The starting design was a 78-residue helical minibinder that laid its second helix across two helices of its target, cytochrome b562 from Marinomonas spartinae. All structures and outcomes described here were computed, with no affinity measurement behind them.

Target sequence: MSKRFLLTSLAVLAFTGSSLAQAGCDGSPLPDYMHHIKDELRAVSSDIKSGDNQAAAEGVSKIITLFKKSREETPYLFKEENLQGAELAKKEKAYQGVVDDTIGVFKSLETALKANDMAQVKTLLGKVGQQRKIGHSSFKTSC

Starting design: SEEDKQEIFRIAQNLIDLGENILENEEDDEDDEDADELMFKYMELLAAMFDGDPDPEEALELVEELWPKIQKFIAKRQ

Predicted structure:
């Protein structure tokens, strides 16, 4: 039996190549929606900086649309946790609730921008940061 | 390195948290320009950190720009 422990070494090397544990997020549109929200939020910032609060409000309206799309998706985290049945439904409802709260903040931001209420805009941008933190800490993985 | 990348993102989140508190609780006494500069840089970092896969070099640059603005704002309120 001089079959060699070399085969076990090769198997170990092949198994280390199984860094296949990397998240496969290809089926979820949520990362693409978040990337788009990033781009729109940059545009909103630029519009406010140049004094064009009406254009900023239009950008916020696009962000709201992206969150409405996101609301109807299932976070990849729930797939990673292998959630099913009633537990999945409970988590999806919690996710949709956080997205609804976030949409509410952005709707208020849109209204404040249209009214040129910059004190309220600053307050609401702080609340946007809070909603990002809640959403990412609760529903985001490495994707 | 991955460890450095995660440290950058942790610092970025801490500065976003500080910016949130300042913007939500701002008492606007006199100098809107400092508050505006803080708001714009906060928005830039916030936007960069909305991405599902943030760029660590961009995040670090924004952290380095936002931190002095936070410090200046806090110093004026003392």
């Amino acid at each position: 039996m001089s079959k060699r422990f070399l085969l076990t070494s090769l198997a170990v090397l092949a198994f280390t190549g199984s860094s296949l544990a990397q998240a496969g997020c290809d089926g979820s549109p949520l990362p693409d929606y978040m990337h788009h929200i990033k781009d729109e939020l940059r545009a909103v910032s630029s519009d406010i900086k140049s004094g064009d609060n009406q254009a900023a409000a239009e950008g916020v309206s696009k962000i709201i649309t992206l969150f409405k799309k996101s609301r109807e998706e299932t976070p990849y985290l729930f797939k990673e946790e292998n959630l099913q049945g009633a537990e999945l439904a409970k988590k999806e409802k919690a996710y949709q609730g956080v997205v609804d709260d976030t949409i509410g903040v952005f709707k208020s931001l849109e209204t404040a921008l249209k009214a040129n209420d910059m004190a309220q805009v600053k307050t609401l941008l702080g609340k946007v940061g809070q909603q990002r933190k809640i959403g990412h800490s609760s529903f985001k993985t490495s994707c | 390195s991955e460890e450095d990348k995660q440290e950058i993102f942790r610092i970025a989140q801490n500065l976003i948290d500080l910016g949130e508190n300042i913007l939500e609780n701002e008492e606007d006494d006199e100098d809107d320009e400092d508050a505006d500069e803080l708001m714009f840089k906060y928005m830039e970092l916030l936007a960069a950190m909305f991405d599902g896969d943030p760029d660590p070099e961009e995040a670090l640059e924004l952290v380095e720009e936002l931190w002095p603005k936070i410090q200046k704002f806090i110093a004026k309120r003392q």

From that second helix, binder Met39, Phe40, Met43, Leu46, Ala47 and Phe50 covered a hydrophobic strip that included target Ile37, Leu41, Ile48, Leu125 and Val128. The first helix ran alongside target Lys122 to Lys133, while the third offered Glu58 to target Lys38 and Arg42. Each mutant was made from the best design so far, the template, and compared with it.

The first mutant, Ala47Gln, changed a second-helix alanine that rested on target Leu41. It scored far below the template, and no reliable pose emerged. Glutamine was probably too long for a spot where the helices approached so closely.

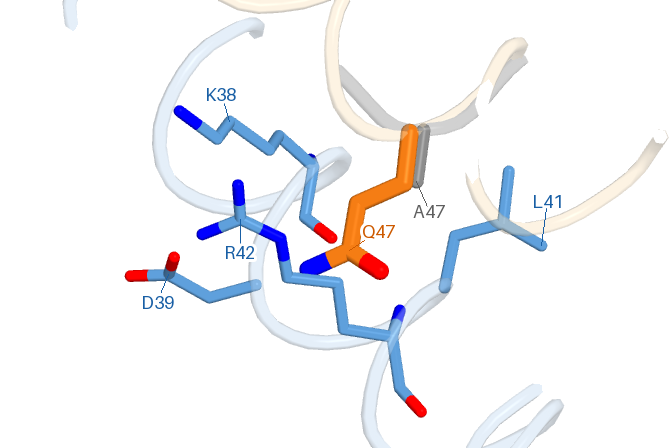
Ala47Gln laid onto the earlier pose, with the old side chain gray, the new one orange, and target Lys38, Leu41 and Arg42 blue. In every panel, a dashed line is a polar contact in that particular model; the description keeps to bonds found in a majority of the models.

Next came Gln13Glu, Asp36Asn and Phe40Leu. Gln13 had hydrogen-bonded to target Arg132, Asp36 had paired with target Lys122, and Phe40 had covered target Ile48 and Lys49. This mutant came out ahead in the prediction and became the template. In a shifted pose, Glu13 formed a salt bridge to the arginine, Asn36 hydrogen-bonded to Lys122, Leu40 kept the ring's partners, and binder Phe50 reached target Phe67. The new charge pair or the reseating may have helped, but no mutation could be credited alone.

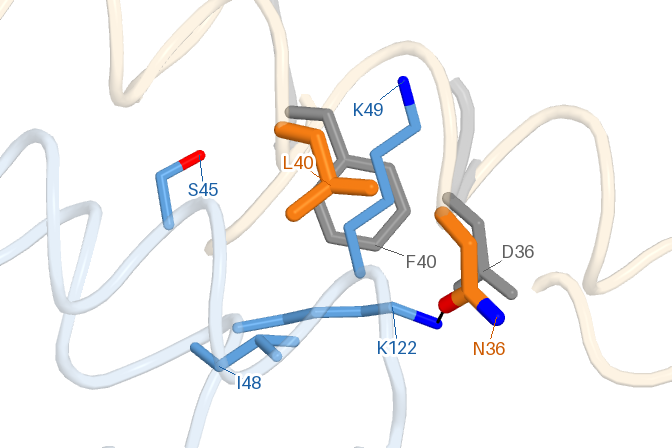
Phe40Leu and Asp36Asn with target Ser45, Ile48, Lys49 and Lys122.

Glu20Asp, Leu23Ile and Ala47Thr altered residues that had touched, respectively, target Gly126 and Gln130, Lys122, and Leu41. The modelled interaction got weaker. Asp20 moved to target Gly129 and Gln130, Ile23 kept its partner, and Thr47 met target Lys38 and Arg42 as well as Leu41. Binder Phe50 lost target Val128, so the branched threonine may have wedged the helix outward.

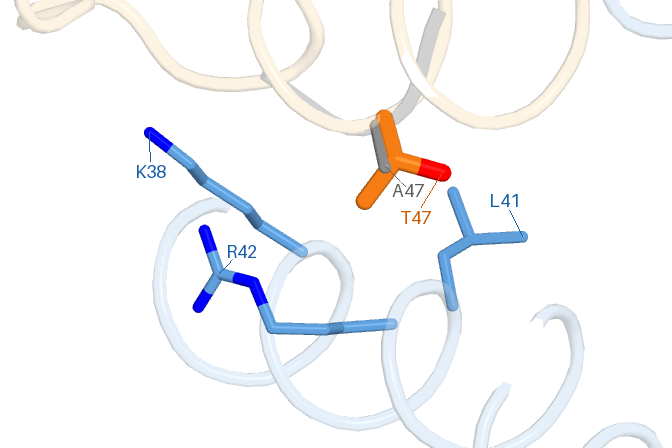
Ala47Thr near target Lys38, Leu41 and Arg42, with the old binder laid onto the new pose.

Gly52Ala added a methyl group in the loop after the second helix, where glycine had only grazed target Met34 and Lys140. It ranked higher and was carried forward. Ala52 sat against target Pro31 and made a backbone hydrogen bond to Lys140, while binder Leu46 and Met49 gained packing on target Leu41 and Arg132, respectively. The methyl probably filled a small gap and steadied the loop.

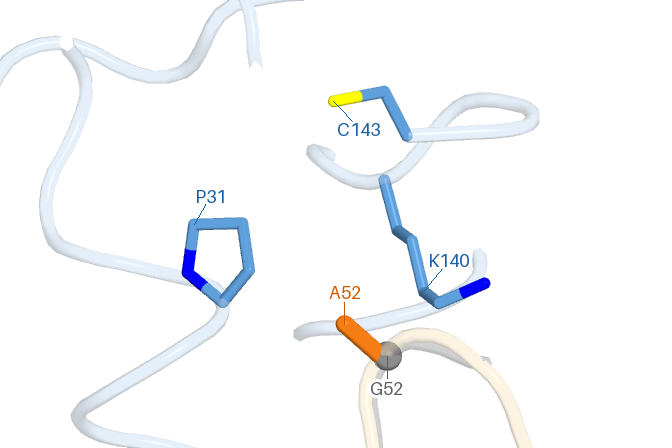
Gly52Ala with target Pro31, Lys140 and Cys143.

Met49Ile replaced a residue that lay against target Arg132 and hydrogen-bonded to it through the backbone. The mutation was predicted to weaken binding greatly. Ile49 kept both interactions, and only the contact of binder Leu46 with target Leu41 disappeared, which hardly explained so large a drop. A β-branched side chain may have fitted this helix poorly.

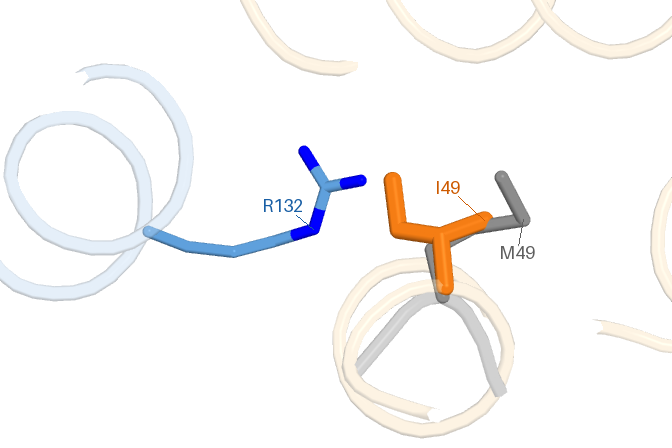
Met49Ile beside target Arg132.

Glu20Asn and Glu24Met were combined with the reversion Asn36Asp. Between them the glutamates had touched target Gly126, Lys127 and Gln130, and Asn36 had bonded to target Lys122. The mutant scored about level with the template, which was retained. Asn20 lay on target Gly129, Met24 traded hydrogen bonds for packing, and Asp36 restored its salt bridge. These peripheral positions seemed tolerant, although opposing effects could have cancelled.

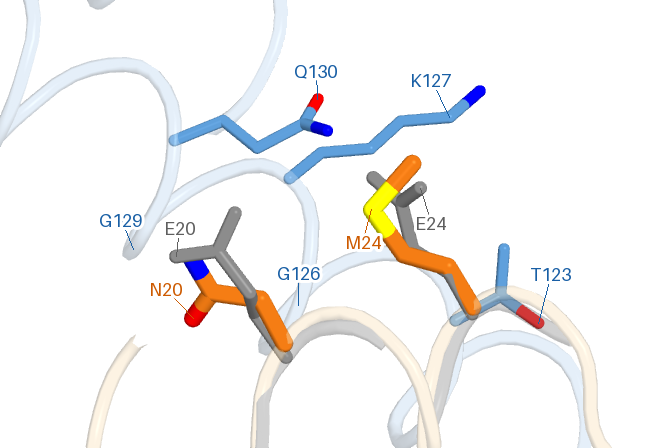
Glu24Met and Glu20Asn with target Gly126, Lys127, Gly129 and Gln130.

Another mutant carried Leu23Met, Glu44Arg and Phe50Ile. Leu23 had leaned on target Lys122, Glu44 had brushed target Ser45, and Phe50 had nestled among target Ile37, Leu41, Phe67, Val128 and Arg132. It came out far behind in the prediction. The binder shifted, leaving Ile50 on target Ile48 and Met118, the Met23 backbone bonded to target Arg42, and Arg44 without a steady partner. Losing the ring plausibly removed an anchor.

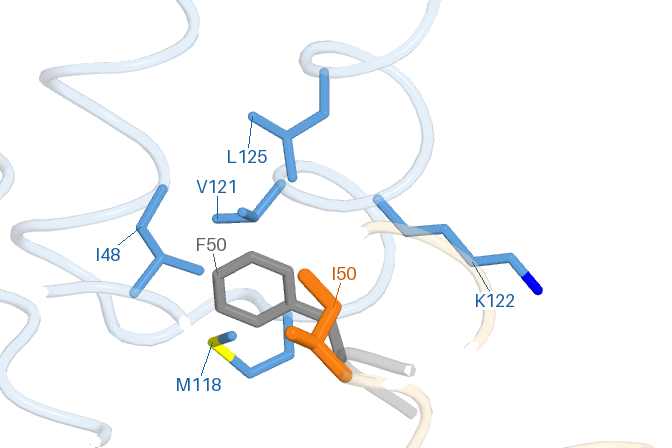
Phe50Ile near target Ile48 and Met118, with the old binder laid onto the new pose.

Ile16Ala, Met39His and Leu62Val placed a mutation in each helix. Ile16 had only just reached target Arg132, Met39 had lain across target Met118, Lys122 and Leu125, and Leu62 had no lasting target contact. The mutant ranked far lower and could not be placed with confidence. A polar ring may have suited the hydrophobic patch badly, or the two smaller side chains may have loosened the binder's own core.

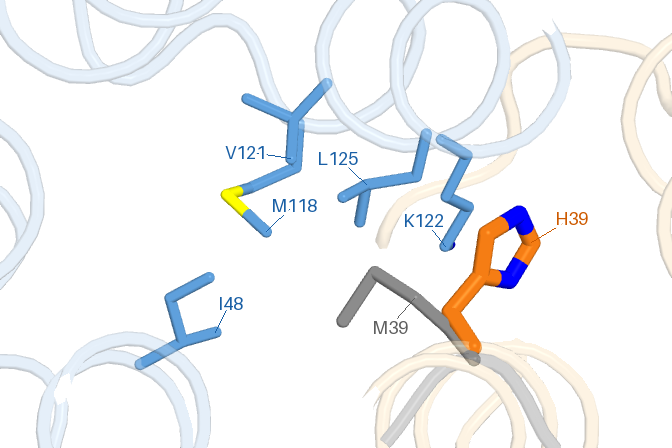
Met39His laid onto the earlier pose, among target Met118, Lys122 and Leu125.

Ile16Asp and Ala47Asp put carboxylates where isoleucine had skimmed target Arg132 and alanine had met target Lys38 and Leu41. The modelled interaction got much weaker, with no dependable pose. Despite the basic residues nearby, burying a charge against Leu41 was probably costly, and Asp16 could also have disturbed the fold.

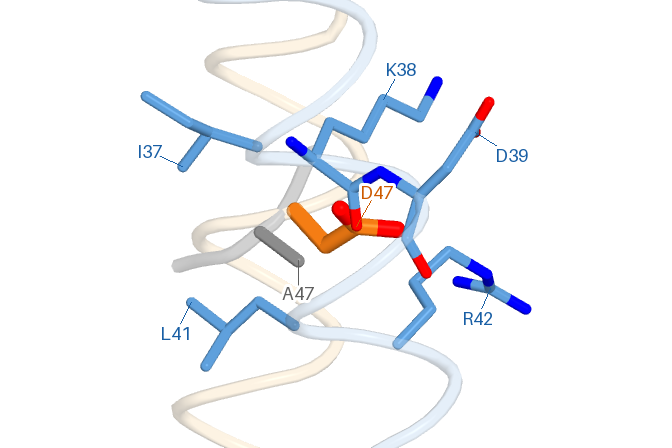
Ala47Asp laid onto the earlier pose, facing target Lys38, Leu41 and Arg42.

Glu24Arg and Ala47Lys introduced positive charges instead. Glu24 had contacted target Gly126, Lys127 and Gln130, and Ala47 target Lys38 and Leu41. This pair scored far below the template, again without a convincing placement. Repulsion from the basic surface may have contributed, but every larger residue at position 47 had accompanied a loss, whatever its charge, which suggested a lack of room.

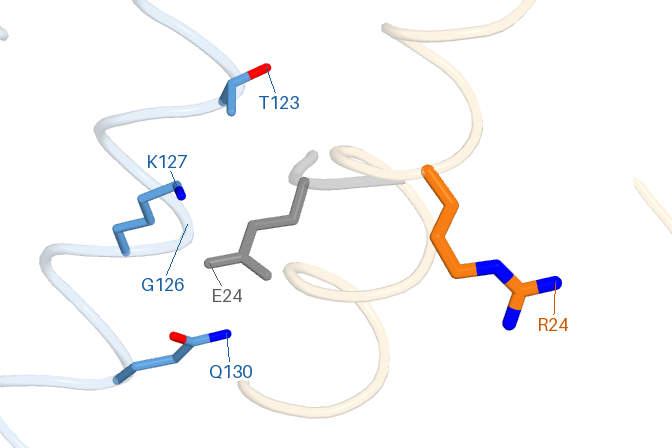
Glu24Arg laid onto the earlier pose, near target Gly126, Lys127 and Gln130.

Phe50Gln and Leu62Ile changed the ring seated by target Leu41 and Phe67, along with a third-helix residue lacking a steady target partner. Predicted binding fell sharply. The binder adopted a different pose, with Gln50 touching target Met118 and bonding to the backbone of target Ile48, and Ile62 against target Lys122. An amide was presumably a poor substitute in the hydrophobic pocket.

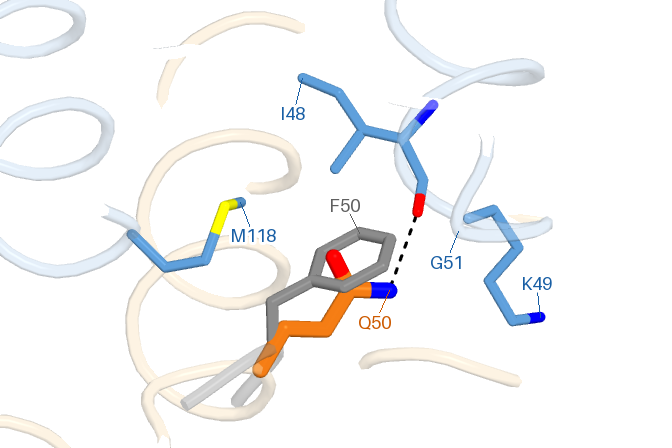
Phe50Gln near target Ile48 and Met118, with the old binder laid onto the new pose.

Leu40Ala, Met43Leu and Glu44Asp clustered in the middle of the second helix. Leu40 had covered target Ser45, Ile48 and Lys49; Met43 had spanned target Val44, Ser45, Ile48 and Leu125; and Glu44 had scarcely reached that serine. The mutant ranked lower. Neither Ala40 nor Leu43 touched Ile48, and Leu43 also lost Val44. Asp44 gained salt bridges to target Arg42 and Lys49, apparently too little to repay the lost packing, and binder Lys41 came near the like charge of Lys49.

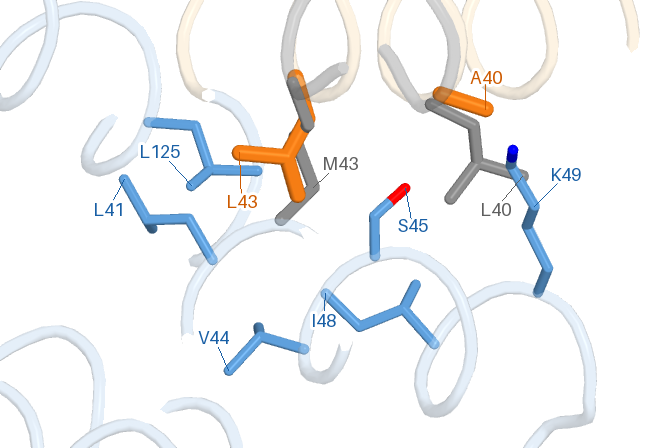
Met43Leu and Leu40Ala with target Val44, Ser45, Ile48, Lys49 and Leu125.

Leu40Asn and Leu46Phe replaced the leucine over target Ile48 and the one enclosed by target Leu41, Val128, Gly129 and Arg132. The prediction put this mutant far behind and gave no trustworthy pose. Phenylalanine may have overfilled a snug site, while asparagine would have offered less hydrophobic cover; their effects could not be separated.

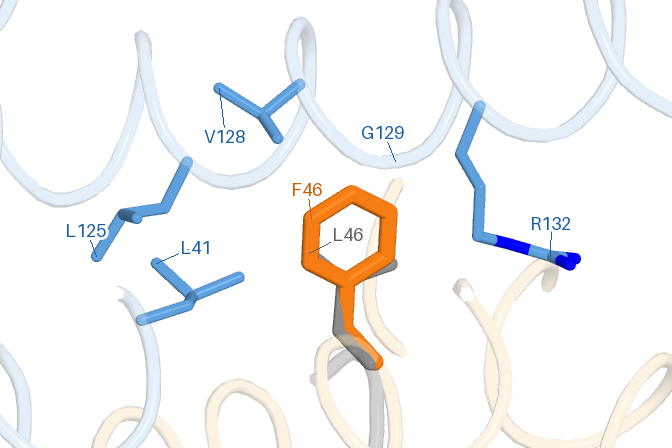
Leu46Phe laid onto the earlier pose, among target Leu41, Val128, Gly129 and Arg132.

Glu20Arg and Phe50His changed the glutamate on target Gly126 and Gln130 and the ring that reached target Phe67. The mutant scored below the template. It docked differently, with His50 on target Ile48, Lys49 and Met118 and Arg20 close to that lysine's positive charge. Histidine, though aromatic, was probably too small and polar to hold the original pocket.

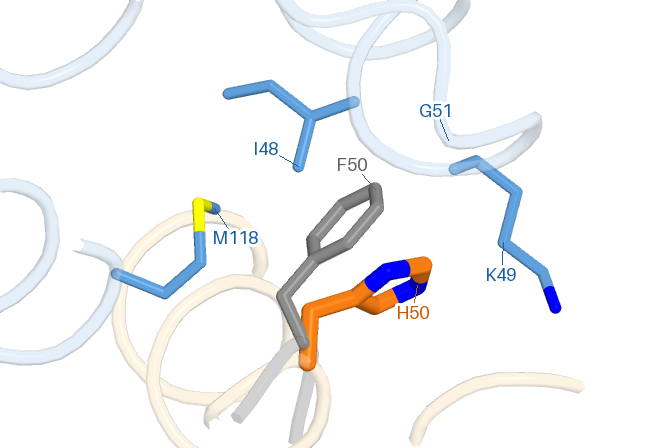
Phe50His near target Ile48, Lys49 and Met118, with the old binder laid onto the new pose.

Glu20Ala and Glu27Ala removed that same glutamate from target Gly126 and Gln130, plus a loop glutamate with no regular target contact. Together they were predicted to strengthen binding, and both entered the template. Ala20 rested on Gly126 and Ala27 lightly touched target Lys122, while binder Glu24 lost its bond to the backbone of target Lys127. The contacts offered no clear explanation, although a methyl group may have been easier to bury against glycine than a carboxylate.

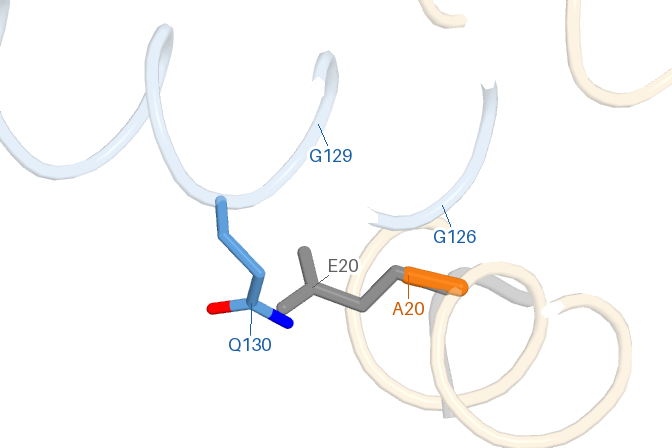
Glu20Ala with target Gly126, Gly129 and Gln130.

Ala48Glu lengthened a second-helix residue that had made only glancing contact with target Lys38. The modelled interaction was essentially unchanged, and the template stayed. Glu48 formed salt bridges with target Lys38 and Arg42, and binder Asp51 gained one to the lysine as binder Glu58 lost its own. The carboxylates seemed mostly to be sharing out the same partners.

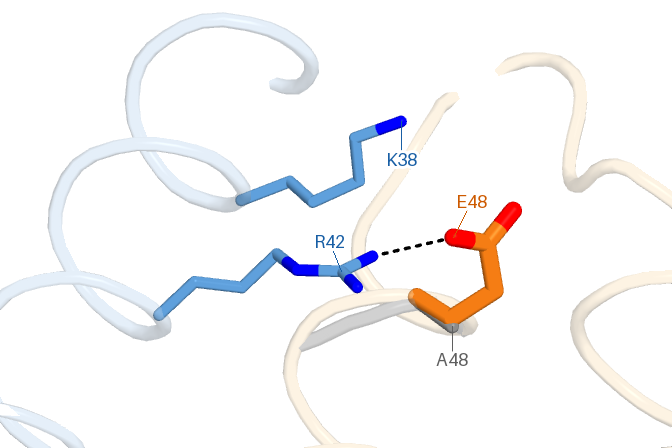
Ala48Glu with target Lys38 and Arg42.

Asp29Leu, Met43Asp and Phe50Tyr altered a loop residue at the fringe of target Lys122, the methionine spanning target Val44, Ser45, Ile48 and Leu125, and the ring by target Phe67. The mutant ranked far lower. In a shifted pose Leu29 engaged Lys122, but Asp43 kept only Ser45, and Tyr50 stayed in the pocket while losing target Val128. Binder Met39, Leu46 and Ala47 also lost packing. A charge in the hydrophobic strip was a likely cause, though the tyrosine hydroxyl may have added to it.

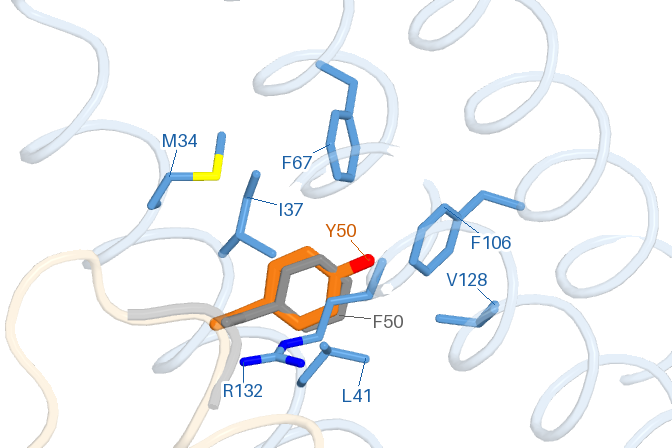
Phe50Tyr among target Ile37, Leu41, Phe67, Val128 and Arg132.

The best design overall carried Gln13Glu, Glu20Ala, Glu27Ala, Asp36Asn, Phe40Leu and Gly52Ala. It scored far above the starting design, and its interface was predicted with confidence.

Final design: SEEDKQEIFRIAENLIDLGANILENEADDEDDEDANELMLKYMELLAAMFDADPDPEEALELVEELWPKIQKFIAKRQ

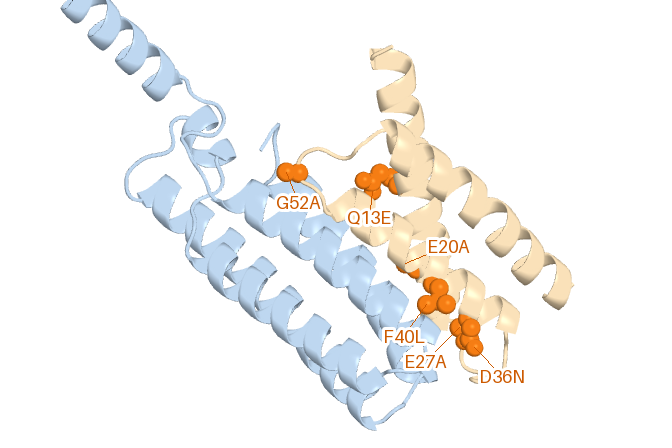
The final complex, with the target pale blue, the binder pale orange and the side chains that differ from the start as orange spheres.

Against this target, the predictions favored a closely fitted hydrophobic face on the binder's second helix. Met39, Leu40 and Met43 together covered target Ile48, Met118 and Leu125, while Leu46 and a small Ala47 met target Leu41, and Phe50 reached toward target Phe67. Around that face they favored methionine over isoleucine at binder position 49 and alanine at 52. Alanines at 20 and 27 and a glutamate at 13 facing target Arg132 were also preferred, though only as parts of combined changes. Binder Asp17 and Glu58 paired with target Lys133 and Lys38, but were never varied.

The clearest thing to avoid was added bulk at binder position 47. Mutants that replaced Phe50, enlarged Leu46 or put polar residues at 39, 40 or 43 also fell behind, always with other mutations present. Extra salt bridges from positions 44 and 48 came with no predicted gain, suggesting that a binder should first preserve its fit along the hydrophobic strip.